# Side-chain preferences at an antibody interface with a DinI-like protein

A surface that mixes nonpolar side chains with charges of both signs poses a difficult chemical problem: a binder must cover the nonpolar groups while leaving each nearby charge either a partner or access to water. The largely helical site considered here is such a surface. It belongs to the DinI-like protein Z3305/ECs2939 of prophage CP-933V in Escherichia coli O157:H7.

Target sequence: MRVEICIAKEKITKMPNGAVDALKEELTRRISKRYDDVEVIVKATSNDGLSVTRTADKDSAKTFVQETLKDTWESADEWFVR

Starting antibody Fv: VH: EVQLVQSGAEVKKPGSSVKVSCKASGYTFVPPDASWVRQAPGQGLEWMGEIADILSQAYYAQKFQGRVTITADESTSTAYMELSSLRSEDTAVYYCARINHFPRGRSFYWGQGTLVTVSS VL: NFMLTQPHSVSESPGKTVTISCTRSSGSIGSSPVQWYQQRPGSAPTTVIYRNNKRPSGVPDRFSGSIDSSSNSASLTISGLKTEDEADYYCQSYDKSLNEKVFGGGTKLTVL

Predicted complex (target, then binder):
């Protein structure tokens, strides 16, 4: 399964050093509990976006990834240490 | 020190719209998380909606669906809530709340509130 | 779609401990994180507990939160009670089926 997370440039440049890599690692860890062969890619782009590919059940996978991102973001103090 | 400064009190007629701003001074938030909560006189807190997570996904209470729009401008560190088709029961203090998820132990900020009075 | 029920009021003396309950009407209390807010008279709310039991920066450790699956409730506990703790307290959780945050009705804490 491949997850592409596009983050607008004006947001991503405000993230603390190492936070993008830590987010990618934590999302990979959480998504891997349900899906096999997970690759998470985070990109700086002009617009926000989320795409889930290389899975048979794209709609259910995309919903799960969206929920996982929300919970991961809201728990940043659990996985990001300065 | 971070402060959330909301726009000033407004008096509105039924059927009109109001747009409340919430500006973070002295700090740039990551992400643009902005939750909006109102409180009618003598009543409890009522959630209206929010922008959540790094992708700025918007969520609205079913009660306000179709009347509320929540947006953010990252370049000015300002969040907005617009409520349309105002009624007398929309008279309330409107609060914004914003979160910095990355400080150790998290930082939570609340605006001072904006009184919106709807009367004819 | 659920409700959060809080006692209308609680009171206790300075230096003592108070517990404010927040009972979920349907579905598990543990299925979504619980937040607690304090609102002093004439002031904006502040966050005192997030994600069941965590304190934001600057909140004293005499504030604590817990959940209990057997009673399907969350609790805010304030030890070493001070007069400045006199406020309204709201619990809040998330309804995943509606994608909505749900507030409890609020509890007025009086410090005698």
């Amino acid at each position: 399964m491949r997850v592409e997370i596009c983050i607008a440039k004006e947001k991503i440049t405000k993230m603390p050093n190492g936070a993008v890599d830590a987010l990618k690692e934590e999302l990979t860890r959480r998504i891997s509990k349900r899906y096999d062969d997970v690759e998470v890619i985070v990109k700086a782009t002009s617009n926000d976006g989320l795409s889930v590919t290389r899975t048979a059940d794209k709609d259910s996978a995309k919903t799960f990834v969206q929920e996982t991102l929300k919970d991961t973001w809201e728990s940043a103090d659990e996985w990001f240490v300065r | 020190e971070v402060q959330l400064v909301q726009s000033g009190a407004e008096v509105k007629k039924p059927g009109s719209s109001v747009k409340v701003s919430c500006k973070a001074s002295g700090y740039t938030f990551v992400p643009p998380d902005a939750s909006w909560v109102r409180q009618a006189p003598g009543q409890g807190l009522e959630w209206m909606g929010e922008i959540a997570d790094i992708l700025s996904q918007a969520y609205y209470a079913q009660k306000f669906q179709g009347r509320v729009t929540i947006t953010a401008d990252e370049s000015t560190s300002t969040a907005y809530m617009e409520l349309s088709s105002l009624r007398s029961e929309d008279t309330a203090v409107y609060y914004c709340a914003r979160i910095n998820h990355f400080p150790r132990g998290r930082s939570f900020y609340w605006g001072q509130g904006t009184l919106v009075t709807v009367s004819s | 779609n659920f409700m959060l029920t809080q006692p209308h009021s609680v009171s206790e003396s300075p230096g003592k401990t108070v517990t404010i309950s927040c009972t979920r009407s349907s579905g598990s209390i543990g299925s979504s994180p619980v937040q607690w807010y304090q609102q002093r008279p004439g002031s904006a709310p502040t966050t005192v507990i997030y994600r069941n039991n965590k304190r934001p920066s600057g909140v004293p450790d005499r504030f604590s939160g817990s959940i209990d699956s057997s009673s399907n409730s969350a609790s805010l506990t304030i030890s070493g009670l001070k007069t400045e703790d006199e406020a309204d307290y709201y619990c809040q959780s998330y309804d995943k089926s509606l994608n909505e945050k749900v507030f409890g009705g609020g509890t007025k804490l009086t410090v005698l």

All structures and outcomes below are computed predictions, untested by experiment. Each candidate is made from, and compared with, the best design so far, called the current lead. Binder residues are marked VH or VL and numbered sequentially along each chain.

## The VH loops and the VL flank

The first candidate is VH L55R, in CDR-H2, where leucine rests against target I5, D48 and L69. In short, the prediction for L55R is worse binding. Arginine keeps target L69 and reaches L50 but loses I5 and D48. A charged group may be poorly suited to this mostly aliphatic patch.

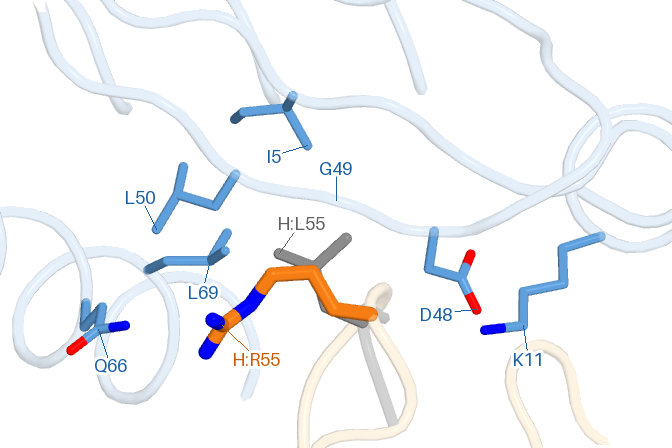
VH L55R near target I5, D48, L50 and L69, with the old side chain gray, the new one orange and target residues blue. These views use one predicted model apiece and draw its polar contacts as dashes; the text counts only contacts that most of the models share.

VH D53F+L55Q+Y59Q with VL R51M alters that leucine, the VH residues touching target W73 and K70, and an arginine paired with target D71 and E78. Our calculations indicate that this set disfavors complex formation. VH F53 meets target K11 and W73, but VH Q55 retains only L69, and VH Q59 and VL M51 hardly reach the target. Lost packing and lost ion pairs could both contribute.

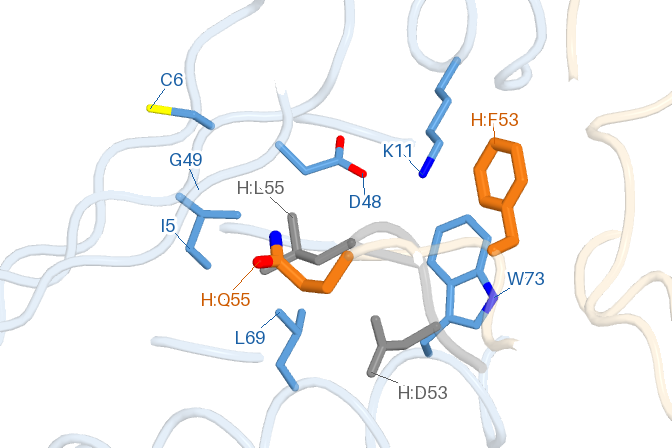
VH D53F+L55Q with target I5, K11, D48, L69 and W73.

In VH P31A+H101K+P103A with VL K54R, the original VH P31 touches target W73, VH H101 touches W73 and E74, VH P103 has no stable partner, and VL K54 pairs with target E78. Incorporating these mutations is not expected to alter affinity. VH K101 forms a salt bridge to target E74 and VL R54 adds one to D77, while VH A31 only grazes W73. Gains and losses may cancel.

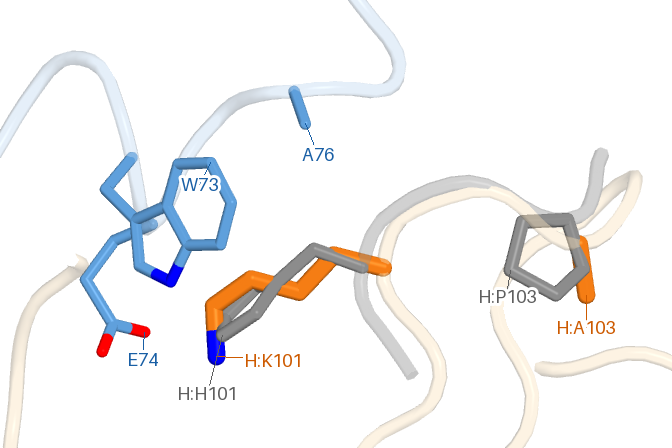
VH H101K+P103A with target W73, E74 and A76.

VH D53Y+I54M+F102K with VL Y50S replaces three VH residues around target W73 and a tyrosine hydrogen-bonded to target D77. VH I54 also contacts target I7, K11 and L69, and VH F102 covers P16, A19, A76 and F80. For this variant, predicted affinity falls sharply. The pose shifts, VH K102 trades the nonpolar patch for a backbone hydrogen bond to target D71, and VL S50 loses contact. Either loss is a plausible cause, but neither is isolated.

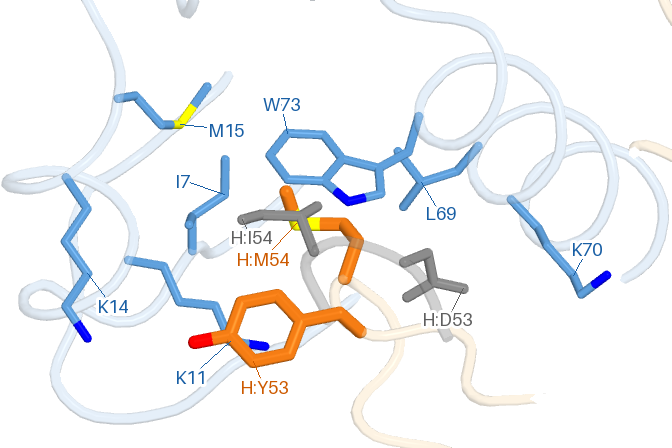
VH D53Y+I54M with target I7, K11, L69 and W73.

VL R51L removes the CDR-L2 arginine that lies against target S75 and pairs with D71 and E78. The variant's affinity is estimated to be close to that of the current lead. Leucine keeps only the S75 contact, suggesting that these salt bridges yield little once the cost of shedding water is paid.

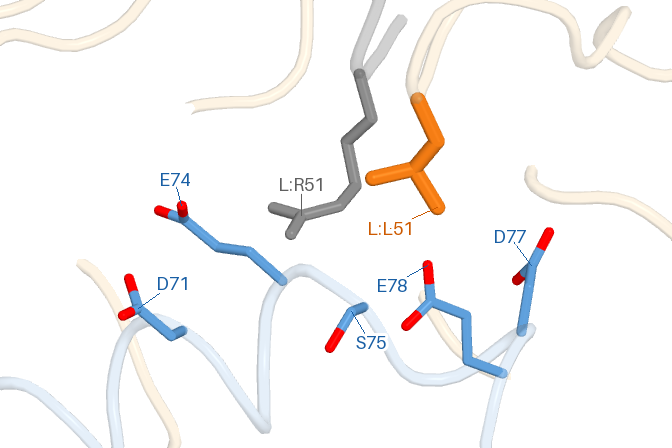
VL R51L with target D71, S75 and E78.

VH P31F+D53Y with VL Y50H+K54H changes two VH contacts with target W73 and the VL contacts with target D77 and E78. The combination appears to impair modelled binding severely. VH F31 spreads across target K11, K14, M15 and W73, and VH Y53 engages K11, but both histidines largely disengage. Crowding by the new rings or a weakened VL flank could be responsible.

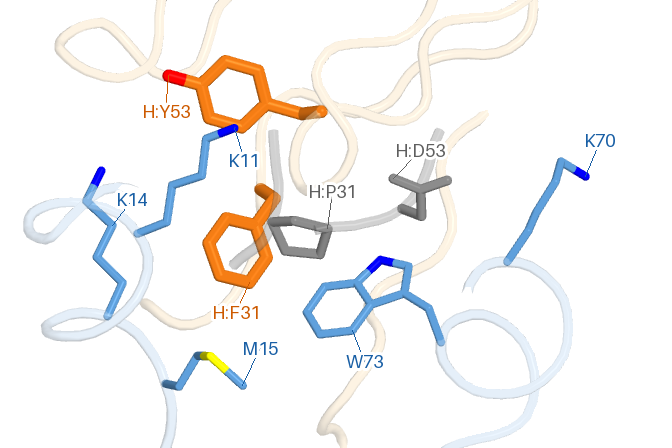
VH P31F+D53Y with target K11, K14, M15 and W73.

## CDR-H3 and the surroundings of target W73

VH P31L+P32A+R106Q+F108H replaces prolines touching target W73 and K11, an arginine engaging target E74 and D77, and a phenylalanine without lasting contact. The prediction, briefly, is no change in binding. VH L31, A32 and H108 make no stable contact, and VH Q106 keeps just the hydrogen bond to the target E74 backbone. The D77 salt bridge may be dispensable, although compensation is possible.

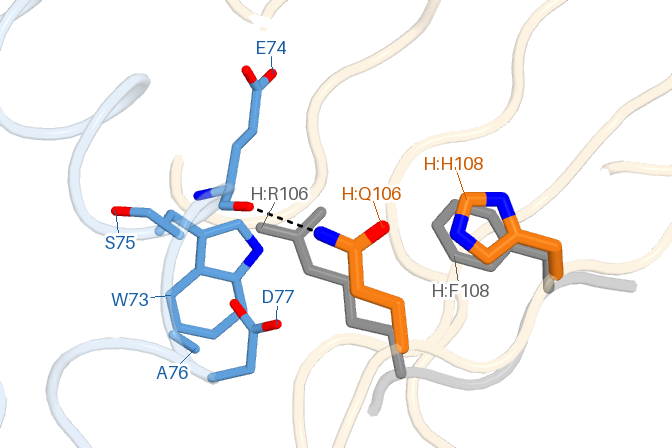
VH R106Q+F108H with target W73, E74 and D77.

VH F102L, still on the starting design, exchanges the CDR-H3 ring that lies among target P16, A19, W73, A76 and F80. Our calculations indicate that it slightly favors complex formation, and it becomes the current lead. Leucine retains target P16 and W73. It may fit more comfortably, but the reduced contacts do not themselves explain the gain.

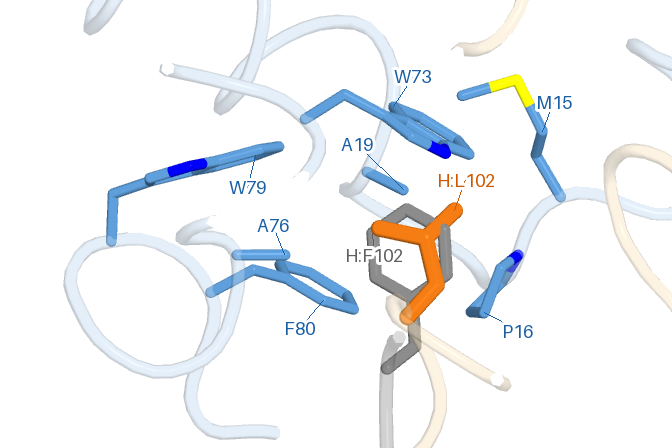
VH F102L with target P16, A19, W73, A76 and F80.

VH L102I moves the branch point of this side chain beside target P16 and W73. Incorporating it is predicted to leave affinity unaltered, so leucine stays. Isoleucine additionally reaches target A76 and F80, and the patch seems to accept either aliphatic shape.

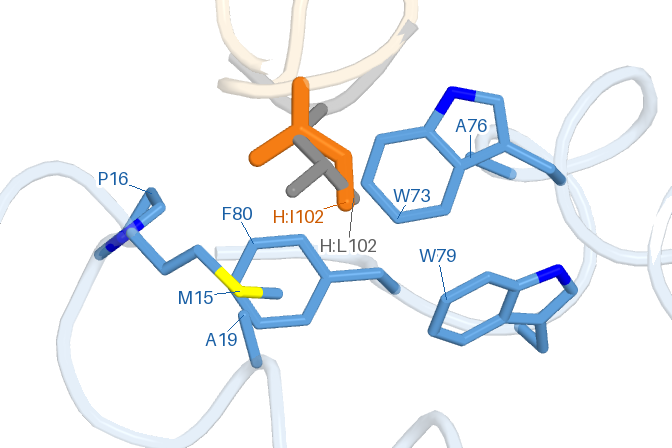
VH L102I with target P16, W73, A76 and F80.

VH P31L+A52L+H101R+R106Q spans all three VH loops. Beforehand, VH P31 touches target W73, VH A52 grazes K70, VH H101 lies against W73 and E74, and VH R106 engages the E74 backbone and D77. For this variant, predicted affinity rises, and all four mutations pass into the current lead.

VH L31 now covers target K11, M15 and W73, and VH L52 rests against K70. VH R101 preserves the histidine's packing, VH Q106 keeps the backbone hydrogen bond, and the unchanged VH D53 gains a salt bridge to target K11. Fuller packing is a reasonable explanation. P31L and R106Q also occur in an earlier neutral candidate, which hints at a role for A52L or H101R, but no single mutation can be credited.

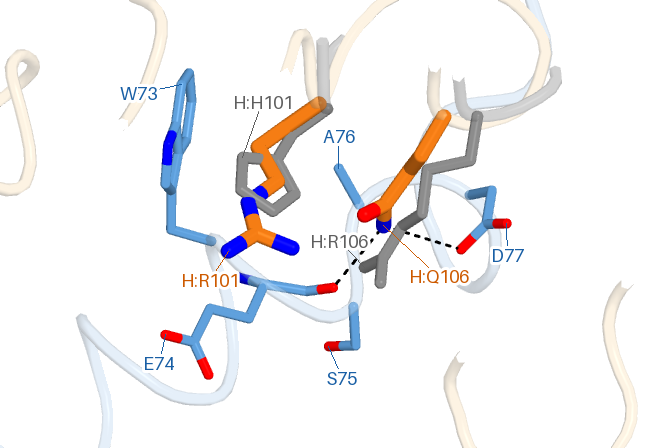
VH H101R+R106Q with target W73, E74 and D77.

## CDR-L3 and the charged helix face

VL N99K places a positive charge where asparagine has no persistent target contact. The variant's affinity is estimated to be about that of the current lead, and it is not retained. Lysine reaches target E67 without forming a salt bridge, a contact perhaps too peripheral to matter.

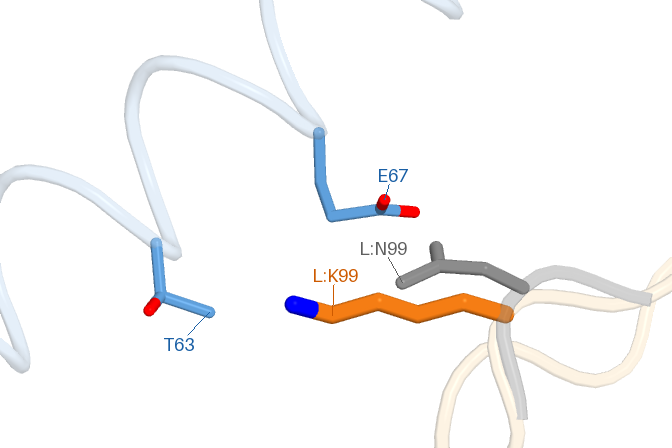
VL N99K with target T63 and E67.

VL Y94E replaces a tyrosine that leans on target K70. It appears to improve predicted binding slightly and joins the current lead. Glutamate forms a salt bridge with that lysine. The gain may be small because VH E50 loses its own bridge to K70 and the new carboxylate sits near target D71 and E74.

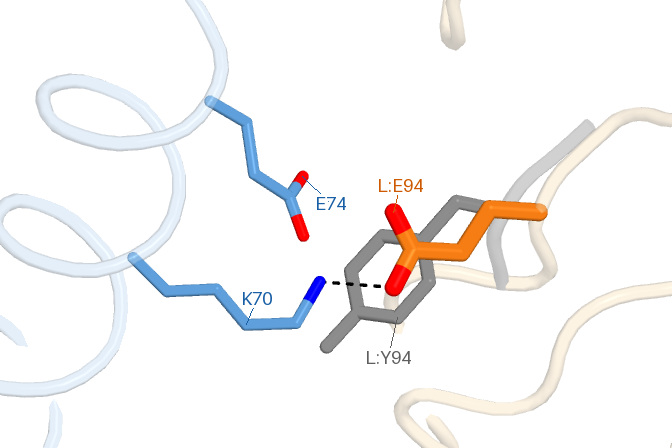
VL Y94E with target K70 and E74.

## CDR-H1 and the edge of CDR-H3

VH L31V shortens the side chain covering target K11, M15 and W73. In brief, binding is predicted to be unchanged, and leucine remains. Valine keeps K11 and W73, so the M15 contact seems to add little.

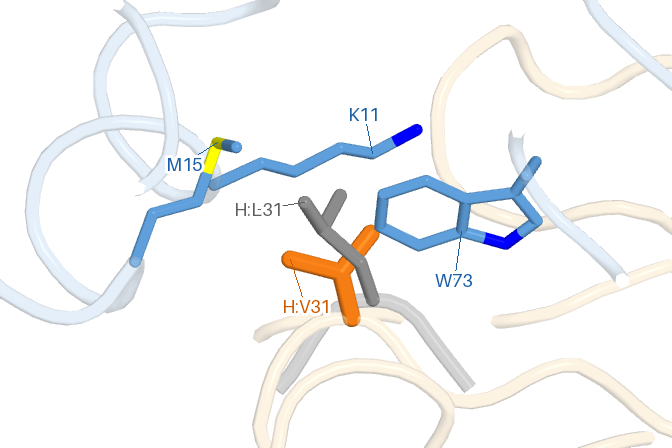
VH L31V with target K11, M15 and W73.

VH P103A, now alone, removes a CDR-H3 proline that has no regular target partner. Our calculations indicate that it is neutral toward complex formation, and it is set aside. Alanine merely brushes target R82, consistent with a marginal position.

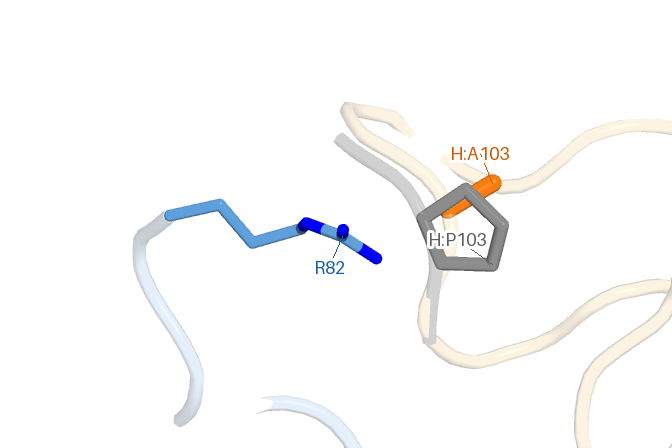
VH P103A with target R82.

VH V30T introduces a hydroxyl where valine touches target K14. Incorporating it is not expected to change affinity, so valine is kept. Threonine maintains the contact, probably because the two side chains have nearly the same shape.

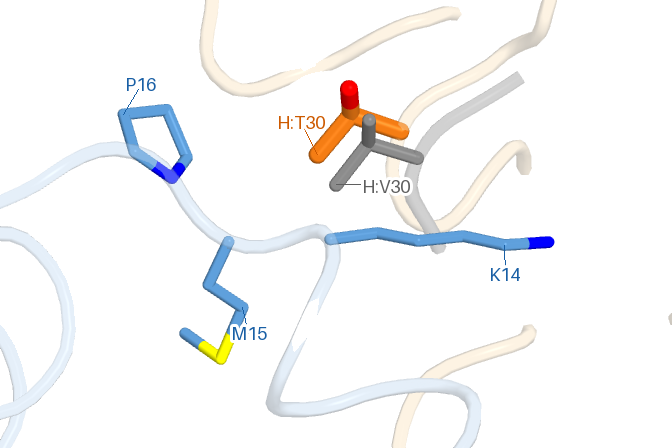
VH V30T with target K14, M15 and P16.

VH F29D substitutes an acid for a ring that only skims target K14. For this variant, computed affinity stays level, and the current lead stands. Aspartate lightly touches target K14, M15 and P16. VH L31 loses its packing while CDR-H2 gains some, which may compensate.

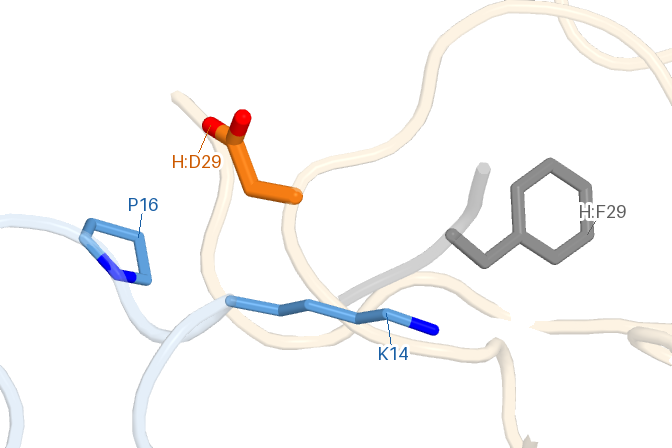
VH F29D with target K14 and P16, the old binder superposed on the new pose.

## CDR-H2 between target K70 and K11

VH L52W enlarges the residue resting against target K70. The variant's affinity is estimated to be lower than that of the current lead. Tryptophan adds contacts with target W73 and E74, but VH V30 loses K14 and VH L31 loses K11 and M15. Since leucine is accommodated here, the indole is probably bulky enough to disturb the seating of CDR-H1.

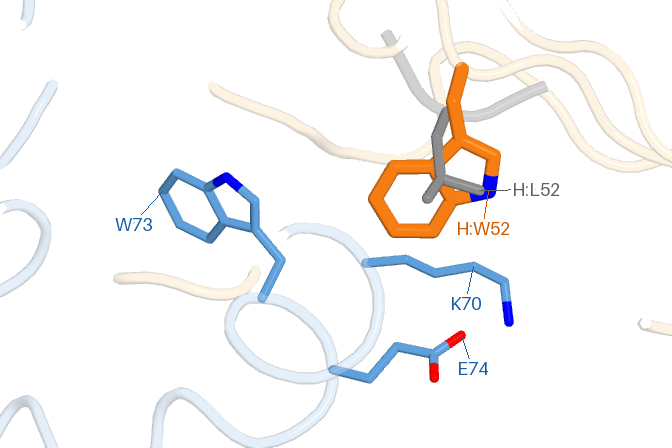
VH L52W with target K70, W73 and E74, the old binder superposed on the new pose.

VH D53Y replaces an aspartate that holds target K11 through packing, a backbone hydrogen bond and a salt bridge. It appears to have no effect on predicted binding and is not adopted. Tyrosine preserves all but the salt bridge, suggesting that the charge is unnecessary. D53Y is thus a less likely sole cause of the two earlier large losses, although the background now differs.

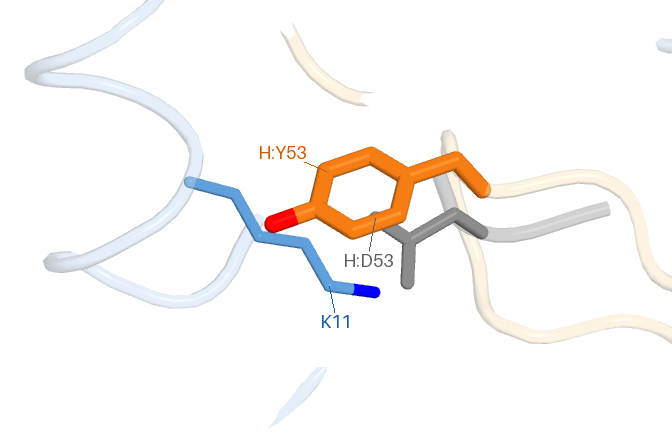
VH D53Y with target K11.

## The interface as a whole

The best design carries VH P31L+A52L+H101R+F102L+R106Q and VL Y94E. It is predicted to bind far better than the starting Fv, and its interface is modelled with confidence.

Final sequence: VH: EVQLVQSGAEVKKPGSSVKVSCKASGYTFVLPDASWVRQAPGQGLEWMGEILDILSQAYYAQKFQGRVTITADESTSTAYMELSSLRSEDTAVYYCARINRLPRGQSFYWGQGTLVTVSS VL: NFMLTQPHSVSESPGKTVTISCTRSSGSIGSSPVQWYQQRPGSAPTTVIYRNNKRPSGVPDRFSGSIDSSSNSASLTISGLKTEDEADYYCQSEDKSLNEKVFGGGTKLTVL

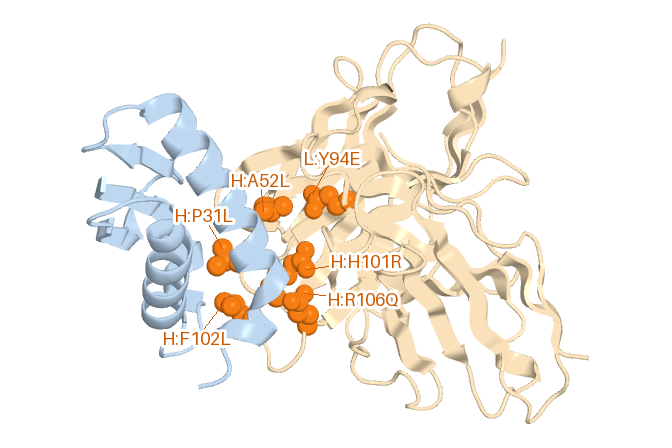
The final complex, with the target pale blue, the binder pale orange and side chains that differ from the start as orange spheres.

The predictions favor medium-sized aliphatic side chains around target W73 and its neighbors. Leucine or valine serves at VH 31, and leucine or isoleucine at VH 102, while VH I54 covers target I7 and W73. Leucine also suits VH 52, against target K70, and VH 55, against target L69.

Around this center, the favored design pairs VL E94 with target K70 and VH R101 with target E74, and VH Q106 hydrogen-bonds to the target backbone. Of these, only the glutamate is tested alone, and its predicted benefit is slight. Not every salt bridge needs preserving, since those from VL 51 and VH 53 can each be removed at no evident cost. VL Y50, which hydrogen-bonds to target D77, is prudent to keep: both candidates that replace it fare far worse, though each carries other mutations.

The predictions argue against arginine at VH 55, tryptophan at VH 52 and, less certainly, lysine at VH 102. Overall they favor nonpolar side chains that fit without crowding, with charged groups placed where the target offers an opposite charge.